Refining an antibody against a Microvirus nonstructural protein

The surface this antibody covers, on a nonstructural protein from Microvirus sp., combines helices, strands and loops. It mixes aromatic and aliphatic side chains with polar ones, several of them acidic. Nothing here was tested in the laboratory: all structures and effects on binding are a model's predictions.

The target sequence, possibly a single domain of the protein, is: MKLKLFVVYDAKTESYGVPFFRDFTANAIREWAEVASNKSDKQNQIAKFPADFNLFEIGSFEQATGSLEIYEAKYSLGLASEHVKQDLVPQN

The starting design, an antibody Fv, is: VH: EVQLVESGGGLVQPGGSLRLSCAASGFSFFIYDMNWVRQAPGKGLEWVANIDGLQGTTYYVDSVRGRFTISRDNAKNSLYLQMNSLRAEDTAVYYCARGPMEMLPPDSNPFYYWGQGTLVTVSS VL: DIQMTQSPSTLSASVGDRVTITCRASQSISNNLAWYQQKPRKAPKLLIYKASTLESGVPSRFSGSGSGTEFTLTISSLQPDDFATYYCQQDYSYPFTFGGGTKVEIK

Folding the sequences together gives this model.
Amino acid sequence: MKLKLFVVYDAKTESYGVPFFRDFTANAIREWAEVASNKSDKQNQIAKFPADFNLFEIGSFEQATGSLEIYEAKYSLGLASEHVKQDLVPQN
Amino acid sequence: EVQLVESGGGLVQPGGSLRLSCAASGFSFFIYDMNWVRQAPGKGLEWVANIDGLQGTTYYVDSVRGRFTISRDNAKNSLYLQMNSLRAEDTAVYYCARGPMEMLPPDSNPFYYWGQGTLVTVSS
Amino acid sequence: DIQMTQSPSTLSASVGDRVTITCRASQSISNNLAWYQQKPRKAPKLLIYKASTLESGVPSRFSGSGSGTEFTLTISSLQPDDFATYYCQQDYSYPFTFGGGTKVEIK
């Protein structure tokens, strides 16, 4: 099974969080949207400043061989602000 | 609002076992480090164990290593502490405590939110 | 393990007094120090993290300072709500460790 490797970039501190694995990129994107949308948690800096944080896919790990691949360039999955499911107010 | 509610405390004999639970609500549980911190009656605070949210890495104070197991179920928003081979010195109020958000670069590891605690008494 | 030495263990003060509590680490912990307030039969409450950053909702009469091995918590004008036990905690490395506590009592 090939696990995917992700990081979050914080543009204000110009640094990355600890990498984490998921079995599918779609699962990481779903989690990203959940985190980005939870504004009721006052300590959730991602939801508070969603334009400051970018989710990247950076590589994969093949469990059958133990091979870790790091991509030559980080693949952006988008800013947290691009994943907020908040505006359901009608637009005239 | 963030809520942490511990349960599972009680009276147990030395050498016995207990399982503590902490029910979490009001936040995205899976991205936060979670901790157990204990306080013996009339004494100060002692950190016991930590489990990270993203990968499940665990850390323990030496006095409980090999006897206690911290775990979590992110689908149930729940933190656990399995306590085996209990000793009189394990008698304490056990607090569930939320640490920092894991997806961000860590620069500190304070305990932002605490439950009200559950009492474990180990005596004959 | 990093030892945290907190002083004084008990402090008697009156409303309006300036109160200073000190905490010393056995080795440098940079600014990785937090302060907690605990009232009887209650859970601790975070006051300050990163040595000097005030947690949301904490009154501005609380302040923290220091780095490396020596840290202080200051209450600029003690209020009735501030009579409690205060703990410092290093969060630099595992195992995280707490000071022995300072009980602030009414004079």

Numbering runs sequentially along each chain, without an antibody numbering scheme. A script chooses the replacements, and each round is built on and compared with the best design so far.

Heavy-chain Pro105, in CDR-H3, lies against the target's Asp10, Ser15, Tyr16 and Gly17. What follows from Pro105 to Ile?

The variant is inferior by the score, so proline stays. Isoleucine keeps Tyr16 and Gly17 but loses Asp10 and Ser15. Proline's compact ring restricts the backbone and probably holds the loop against this stretch in a way that a branched side chain cannot.

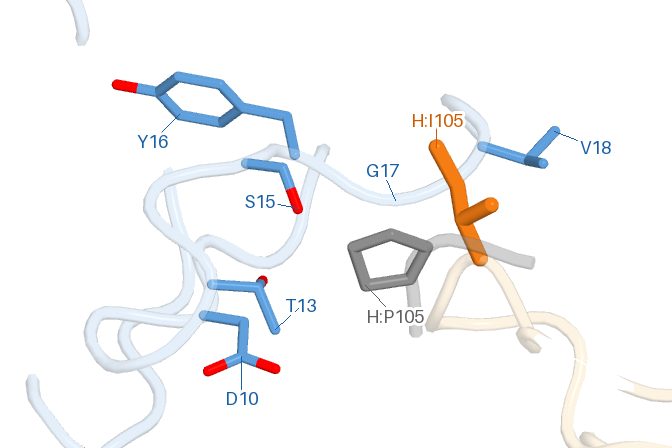
Heavy-chain Pro105 to Ile near the target's Ser15, Tyr16 and Gly17, with the old side chain gray, the new one orange and target residues blue. These views use one predicted model apiece and draw its polar contacts as dashes; the text counts only contacts that most of the models share.

Next door, heavy-chain Leu104 rests on the target's Ile46 and Phe53. How does Leu104 to His fare?

By the score it is inferior, and leucine is kept. The model cannot place the histidine with confidence, so it has no contacts to interpret. A polar ring is plausibly a poor partner for these nonpolar side chains.

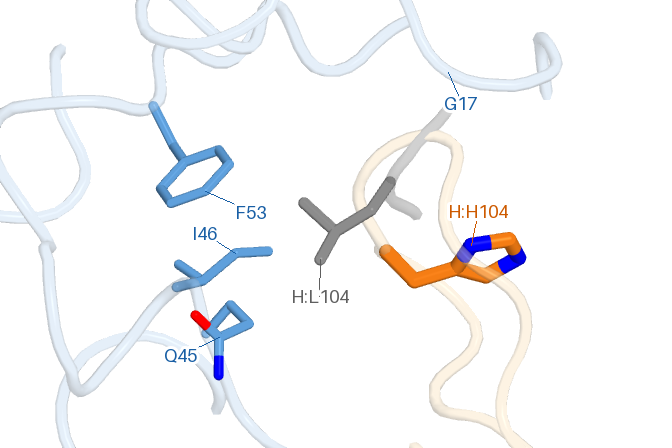
Heavy-chain Leu104 to His, with the target's Gln45, Ile46 and Phe53.

Heavy-chain Glu102, also in CDR-H3, makes no consistent contact with the target. What does Glu102 to Ser do?

The result is superior by the score and becomes the best design so far. Serine has no stable partner either. Elsewhere, heavy-chain Phe30 reaches the target's Glu34 and heavy-chain Gln55 hydrogen-bonds to the backbone of the target's Phe21, while heavy-chain Met103 leaves the target's Phe20. The benefit seems indirect, perhaps from a resettled loop or the removal of negative charge facing a partly acidic surface.

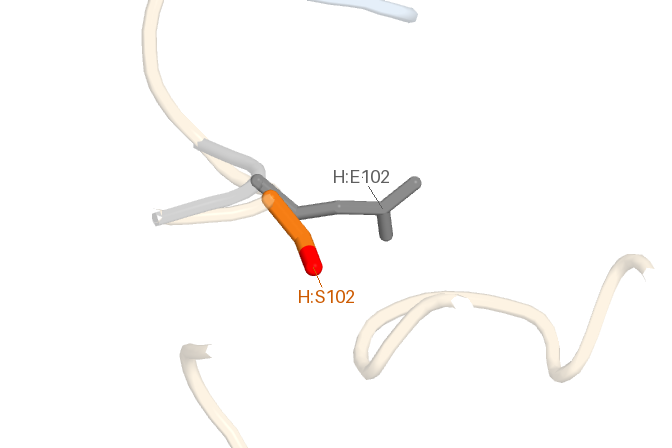
Heavy-chain Glu102 to Ser, with no target residue near enough to be drawn.

Heavy-chain Met103 sits among the target's Val8, Trp32, Val35 and Ile46. What comes of Met103 to Trp?

The score is about level, and methionine remains. Tryptophan adds the target's Phe20 and Glu31 but gives up Ile46, and heavy-chain Gln55, Leu104 and Pro105 each lose some packing. This hydrophobic patch appears to accept a large ring, with the gains offset by disturbance around it.

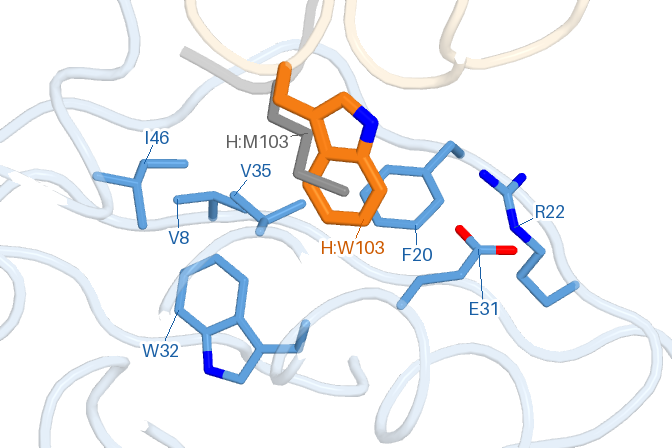
Heavy-chain Met103 to Trp among the target's Val8, Phe20, Trp32, Val35 and Ile46.

Heavy-chain Phe30, in CDR-H1, covers the target's Glu31, Glu34 and Val35, while heavy-chain Leu104 now meets Gln45, Ile46 and Phe53. What happens with Phe30 to Tyr and Leu104 to Ile together?

The pair is superior by the score, and both replacements carry forward. Ile104 keeps leucine's partners, whereas Tyr30 only grazes the target's Glu34, Val35 and Asn38. Heavy-chain Met103 trades Val35 for Phe20 and Glu31, heavy-chain Ile31 shifts from Val35 to Asn44, and the salt bridge from heavy-chain Arg98 to Asp41 disappears. These mixed changes offer no clear explanation, and neither replacement can be credited alone.

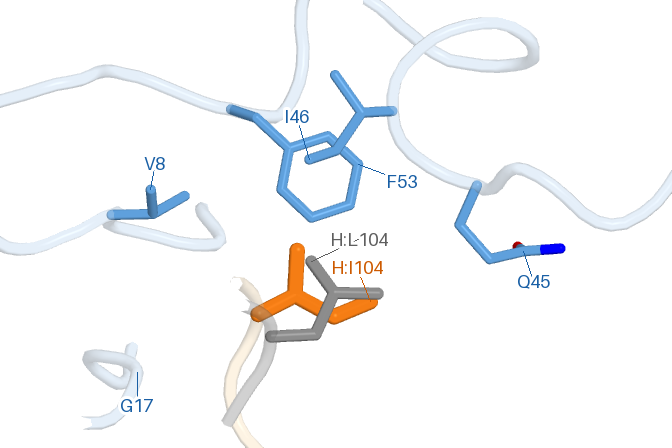
Heavy-chain Leu104 to Ile beside the target's Gln45, Ile46 and Phe53.

Heavy-chain Ile31, in CDR-H1, now leans on the target's Asn44. What is the effect of Ile31 to Phe?

This design is inferior by the score and is set aside. The ring lies on the target's Glu34 and Val35 instead, heavy-chain Met103 loses Glu31, and heavy-chain Arg98 picks up Gln43. A rigid aromatic may be too bulky here to leave its neighbors well seated.

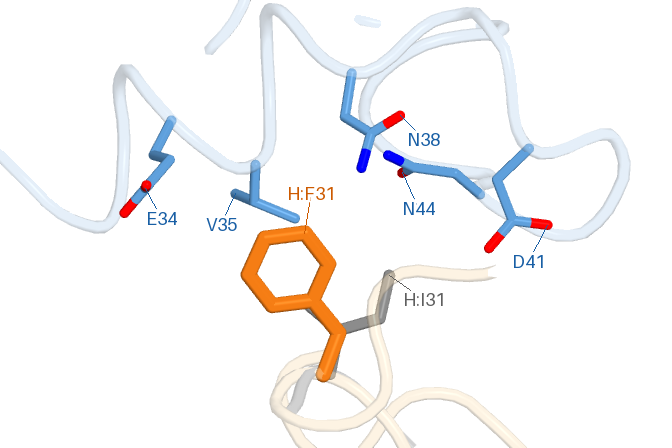
Heavy-chain Ile31 to Phe, with the target's Glu34, Val35 and Asn44.

Heavy-chain Tyr30 skims the target's Glu34, Val35 and Asn38. In CDR-H2, heavy-chain Leu54 lies on the target's Phe20 and hydrogen-bonds through the backbone to Arg22. How do Tyr30 to Phe and Leu54 to Thr perform together?

They are inferior by the score, so neither is adopted. Phe30 recovers its packing on the target's Glu31, Glu34 and Val35, Thr54 keeps leucine's contacts, and heavy-chain Arg98 regains its salt bridge. However, heavy-chain Met103 leaves Val8 and Phe20. Threonine's smaller nonpolar surface or the missing tyrosine hydroxyl could be responsible, but this round cannot separate them.

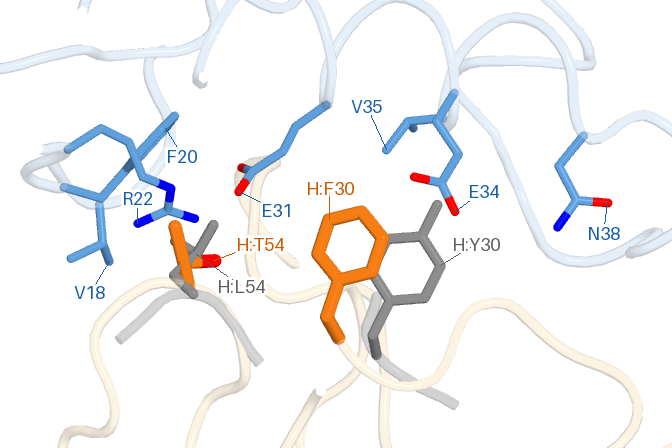
Heavy-chain Tyr30 to Phe and Leu54 to Thr, with the target's Phe20, Arg22, Glu31, Glu34 and Val35.

Heavy-chain Leu54 therefore still meets the target's Phe20 and Arg22. What about Leu54 to Arg alone?

The score marks it as far inferior, and leucine stays. Arginine preserves both the packing and the backbone hydrogen bond, so the contacts at this position do not account for the drop. One likely cost is a positive charge placed beside the target's own Arg22, where leucine offers a neutral cover for Phe20.

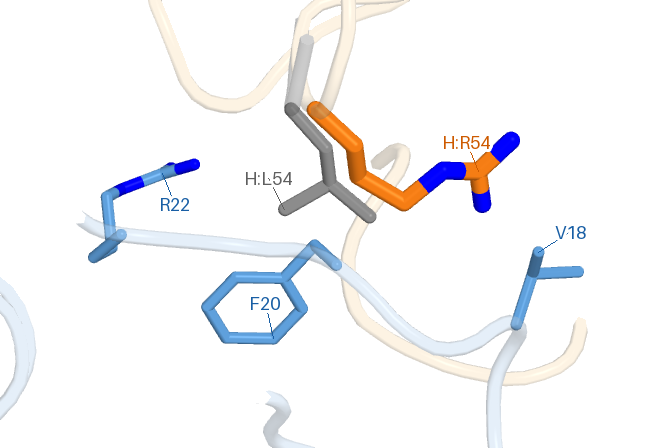
Heavy-chain Leu54 to Arg near the target's Val18, Phe20 and Arg22.

Heavy-chain Ser28, in CDR-H1, forms a hydrogen bond with the target's Asn38. Where does Ser28 to Leu lead?

It leads to a design that is superior by the score, now the best so far. Leucine packs against the target's Glu34 and Asn38, and heavy-chain Tyr30 settles onto Glu31 and Glu34, hydrogen-bonding to the latter. Heavy-chain Ile31 loses Asn44, and heavy-chain Met103 loses Val8 and Phe20. Closer coverage of the helix probably outweighs these losses and serine's hydrogen bond, since even polar target residues have carbon atoms to pack against.

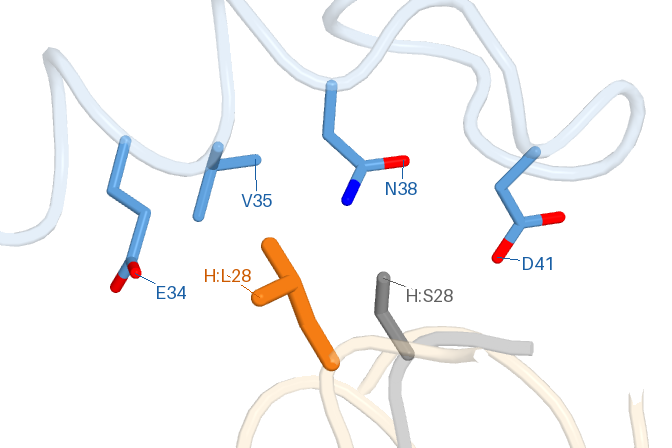
Heavy-chain Ser28 to Leu alongside the target's Glu34, Val35 and Asn38.

Heavy-chain Tyr30 now spans the target's Glu31, Glu34 and Val35, with a hydrogen bond to Glu34. What does Tyr30 to Lys bring?

The variant proves inferior by the score, and tyrosine is retained. Lysine forms a salt bridge with Glu34 but gives up the ring's broad packing. An exposed ion pair competes with water, which may be why it cannot replace a side chain that both covers the helix and bonds to it.

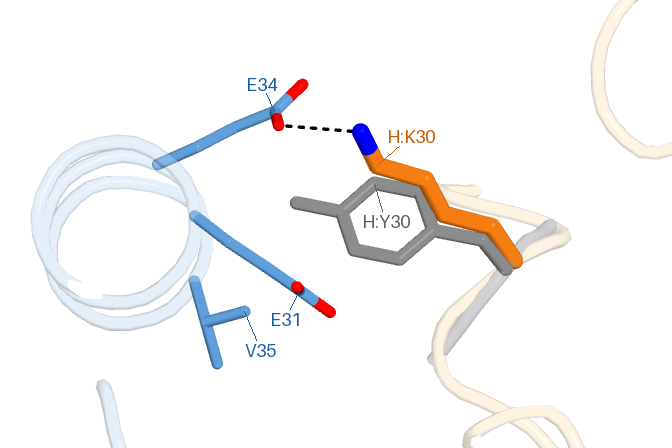
Heavy-chain Tyr30 to Lys facing the target's Glu31, Glu34 and Val35.

Heavy-chain Tyr32, in CDR-H1, both packs against and hydrogen-bonds to the target's Asp41. How does Tyr32 to Ile compare?

By the score it is far inferior, so Tyr32 remains. Isoleucine finds no lasting contact, the hydrogen bond from heavy-chain Arg98 to the target's Gln43 goes, and heavy-chain Tyr30 and Met101 lose packing. Tyrosine's reach and hydroxyl seem to anchor this acidic loop, and the shorter, nonpolar isoleucine supplies neither.

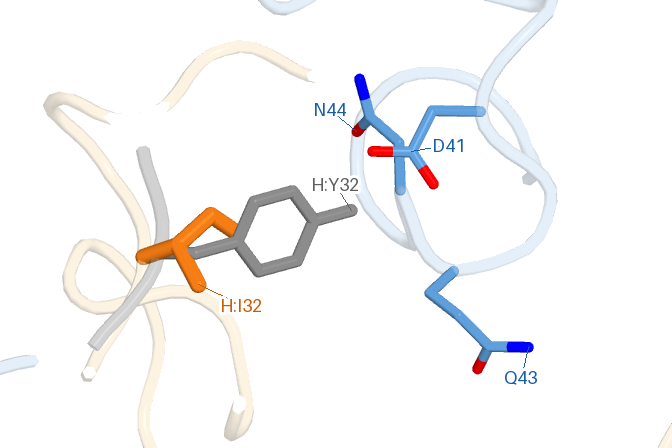
Heavy-chain Tyr32 to Ile, with the target's Asp41, Gln43 and Asn44.

Heavy-chain Tyr112, late in CDR-H3, rests against the target's Gln43. What results from Tyr112 to Phe?

The two designs are roughly equal by the score, and tyrosine is kept. Phenylalanine makes the same contact, which suggests that the ring provides it and the hydroxyl adds little.

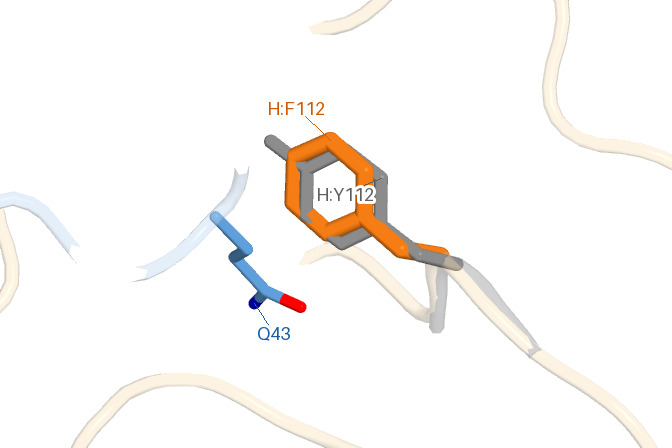
Heavy-chain Tyr112 to Phe beside the target's Gln43.

Heavy-chain Ile104 lies against the target's Gln45, Ile46 and Phe53. How does the design respond to Ile104 to Arg?

It comes out inferior by the score, leaving isoleucine in place. Arginine still reaches Gln45 and Phe53 but loses Ile46, and heavy-chain Tyr30, Tyr32 and Met101 also shed packing. Together with the histidine result, this points to a site that prefers an aliphatic side chain to a polar or charged one.

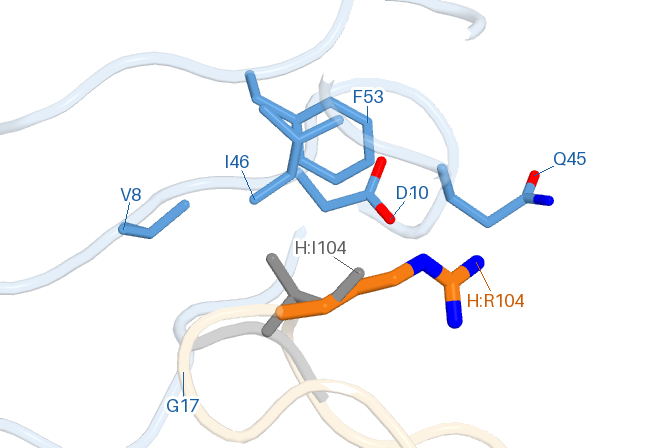
Heavy-chain Ile104 to Arg near the target's Gln45, Ile46 and Phe53.

Heavy-chain Tyr113, at the end of CDR-H3, only brushes the target's Gln43. What is the outcome of Tyr113 to Phe?

The score is essentially unchanged, and the best design so far stands. Phenylalanine makes the same faint contact, so the hydroxyl presumably matters little at this edge of the interface.

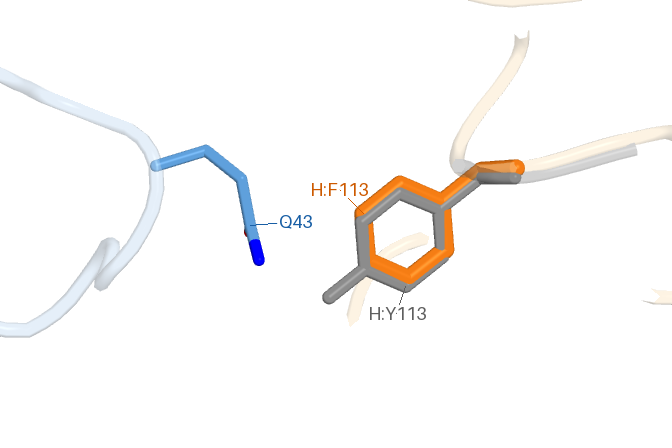
Heavy-chain Tyr113 to Phe, with the target's Gln43.

Heavy-chain Ile31 now sits on the target's Val35, and heavy-chain Pro105 on Ser15, Tyr16 and Gly17. What do Ile31 to Leu and Pro105 to Asp do in combination?

The combination is far inferior by the score, and both are dropped. Leu31 makes only glancing contact with the target's Arg22, Glu31 and Val35, as Asp105 does with proline's former partners. Heavy-chain Leu54 also loses its backbone hydrogen bond to Arg22. Swapping a rigid ring for a charge may unsettle CDR-H3, but the blame cannot be divided between the replacements.

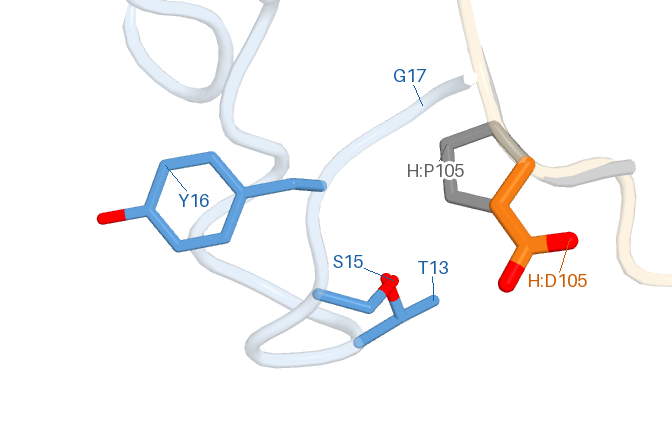
Heavy-chain Pro105 to Asp near the target's Thr13, Ser15, Tyr16 and Gly17.

The best design overall carries heavy-chain Ser28 to Leu, Phe30 to Tyr, Glu102 to Ser and Leu104 to Ile. It is far superior to the start by the score, and its predicted interface is confident, with the heavy chain supplying the contacts.

Its sequence is: VH: EVQLVESGGGLVQPGGSLRLSCAASGFLFYIYDMNWVRQAPGKGLEWVANIDGLQGTTYYVDSVRGRFTISRDNAKNSLYLQMNSLRAEDTAVYYCARGPMSMIPPDSNPFYYWGQGTLVTVSS VL: DIQMTQSPSTLSASVGDRVTITCRASQSISNNLAWYQQKPRKAPKLLIYKASTLESGVPSRFSGSGSGTEFTLTISSLQPDDFATYYCQQDYSYPFTFGGGTKVEIK

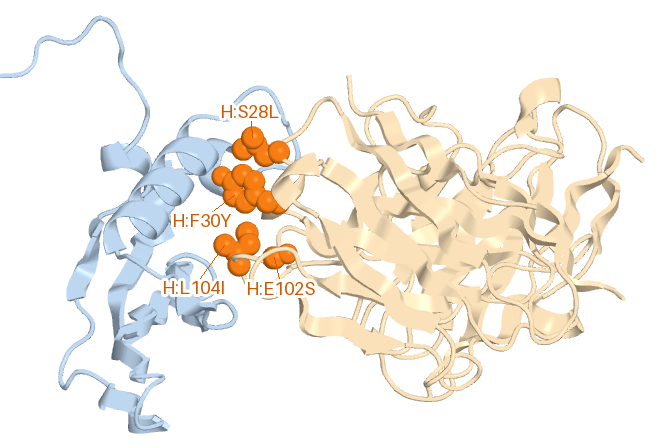
The final complex, with the target pale blue, the binder pale orange and side chains that differ from the start as orange spheres.

For this target, the predictions favor a nonpolar CDR-H3 tip: heavy-chain Met101, Met103 and Ile104 cover the patch around the target's Trp32, Val35, Ile46 and Phe53, while heavy-chain Pro105 fits against Ser15 to Gly17. Heavy-chain position 103 tolerates tryptophan, and 102 does better with serine than glutamate. Along the target's Glu31 to Asn38, they favor heavy-chain Leu28, Tyr30 and Ile31, which combine packing with a hydrogen bond to Glu34. The target's Asp41 calls for polar partners, heavy-chain Tyr32 and Arg98, and its Phe20 is well served by heavy-chain Leu54 and Gln55. Heavy-chain positions 112 and 113 accept either tyrosine or phenylalanine.

On the heavy chain, the predictions argue most strongly against arginine at 54 and against trading Tyr32 for isoleucine. They also disfavor lysine at 30, phenylalanine at 31, histidine or arginine at 104, and giving up the proline at 105.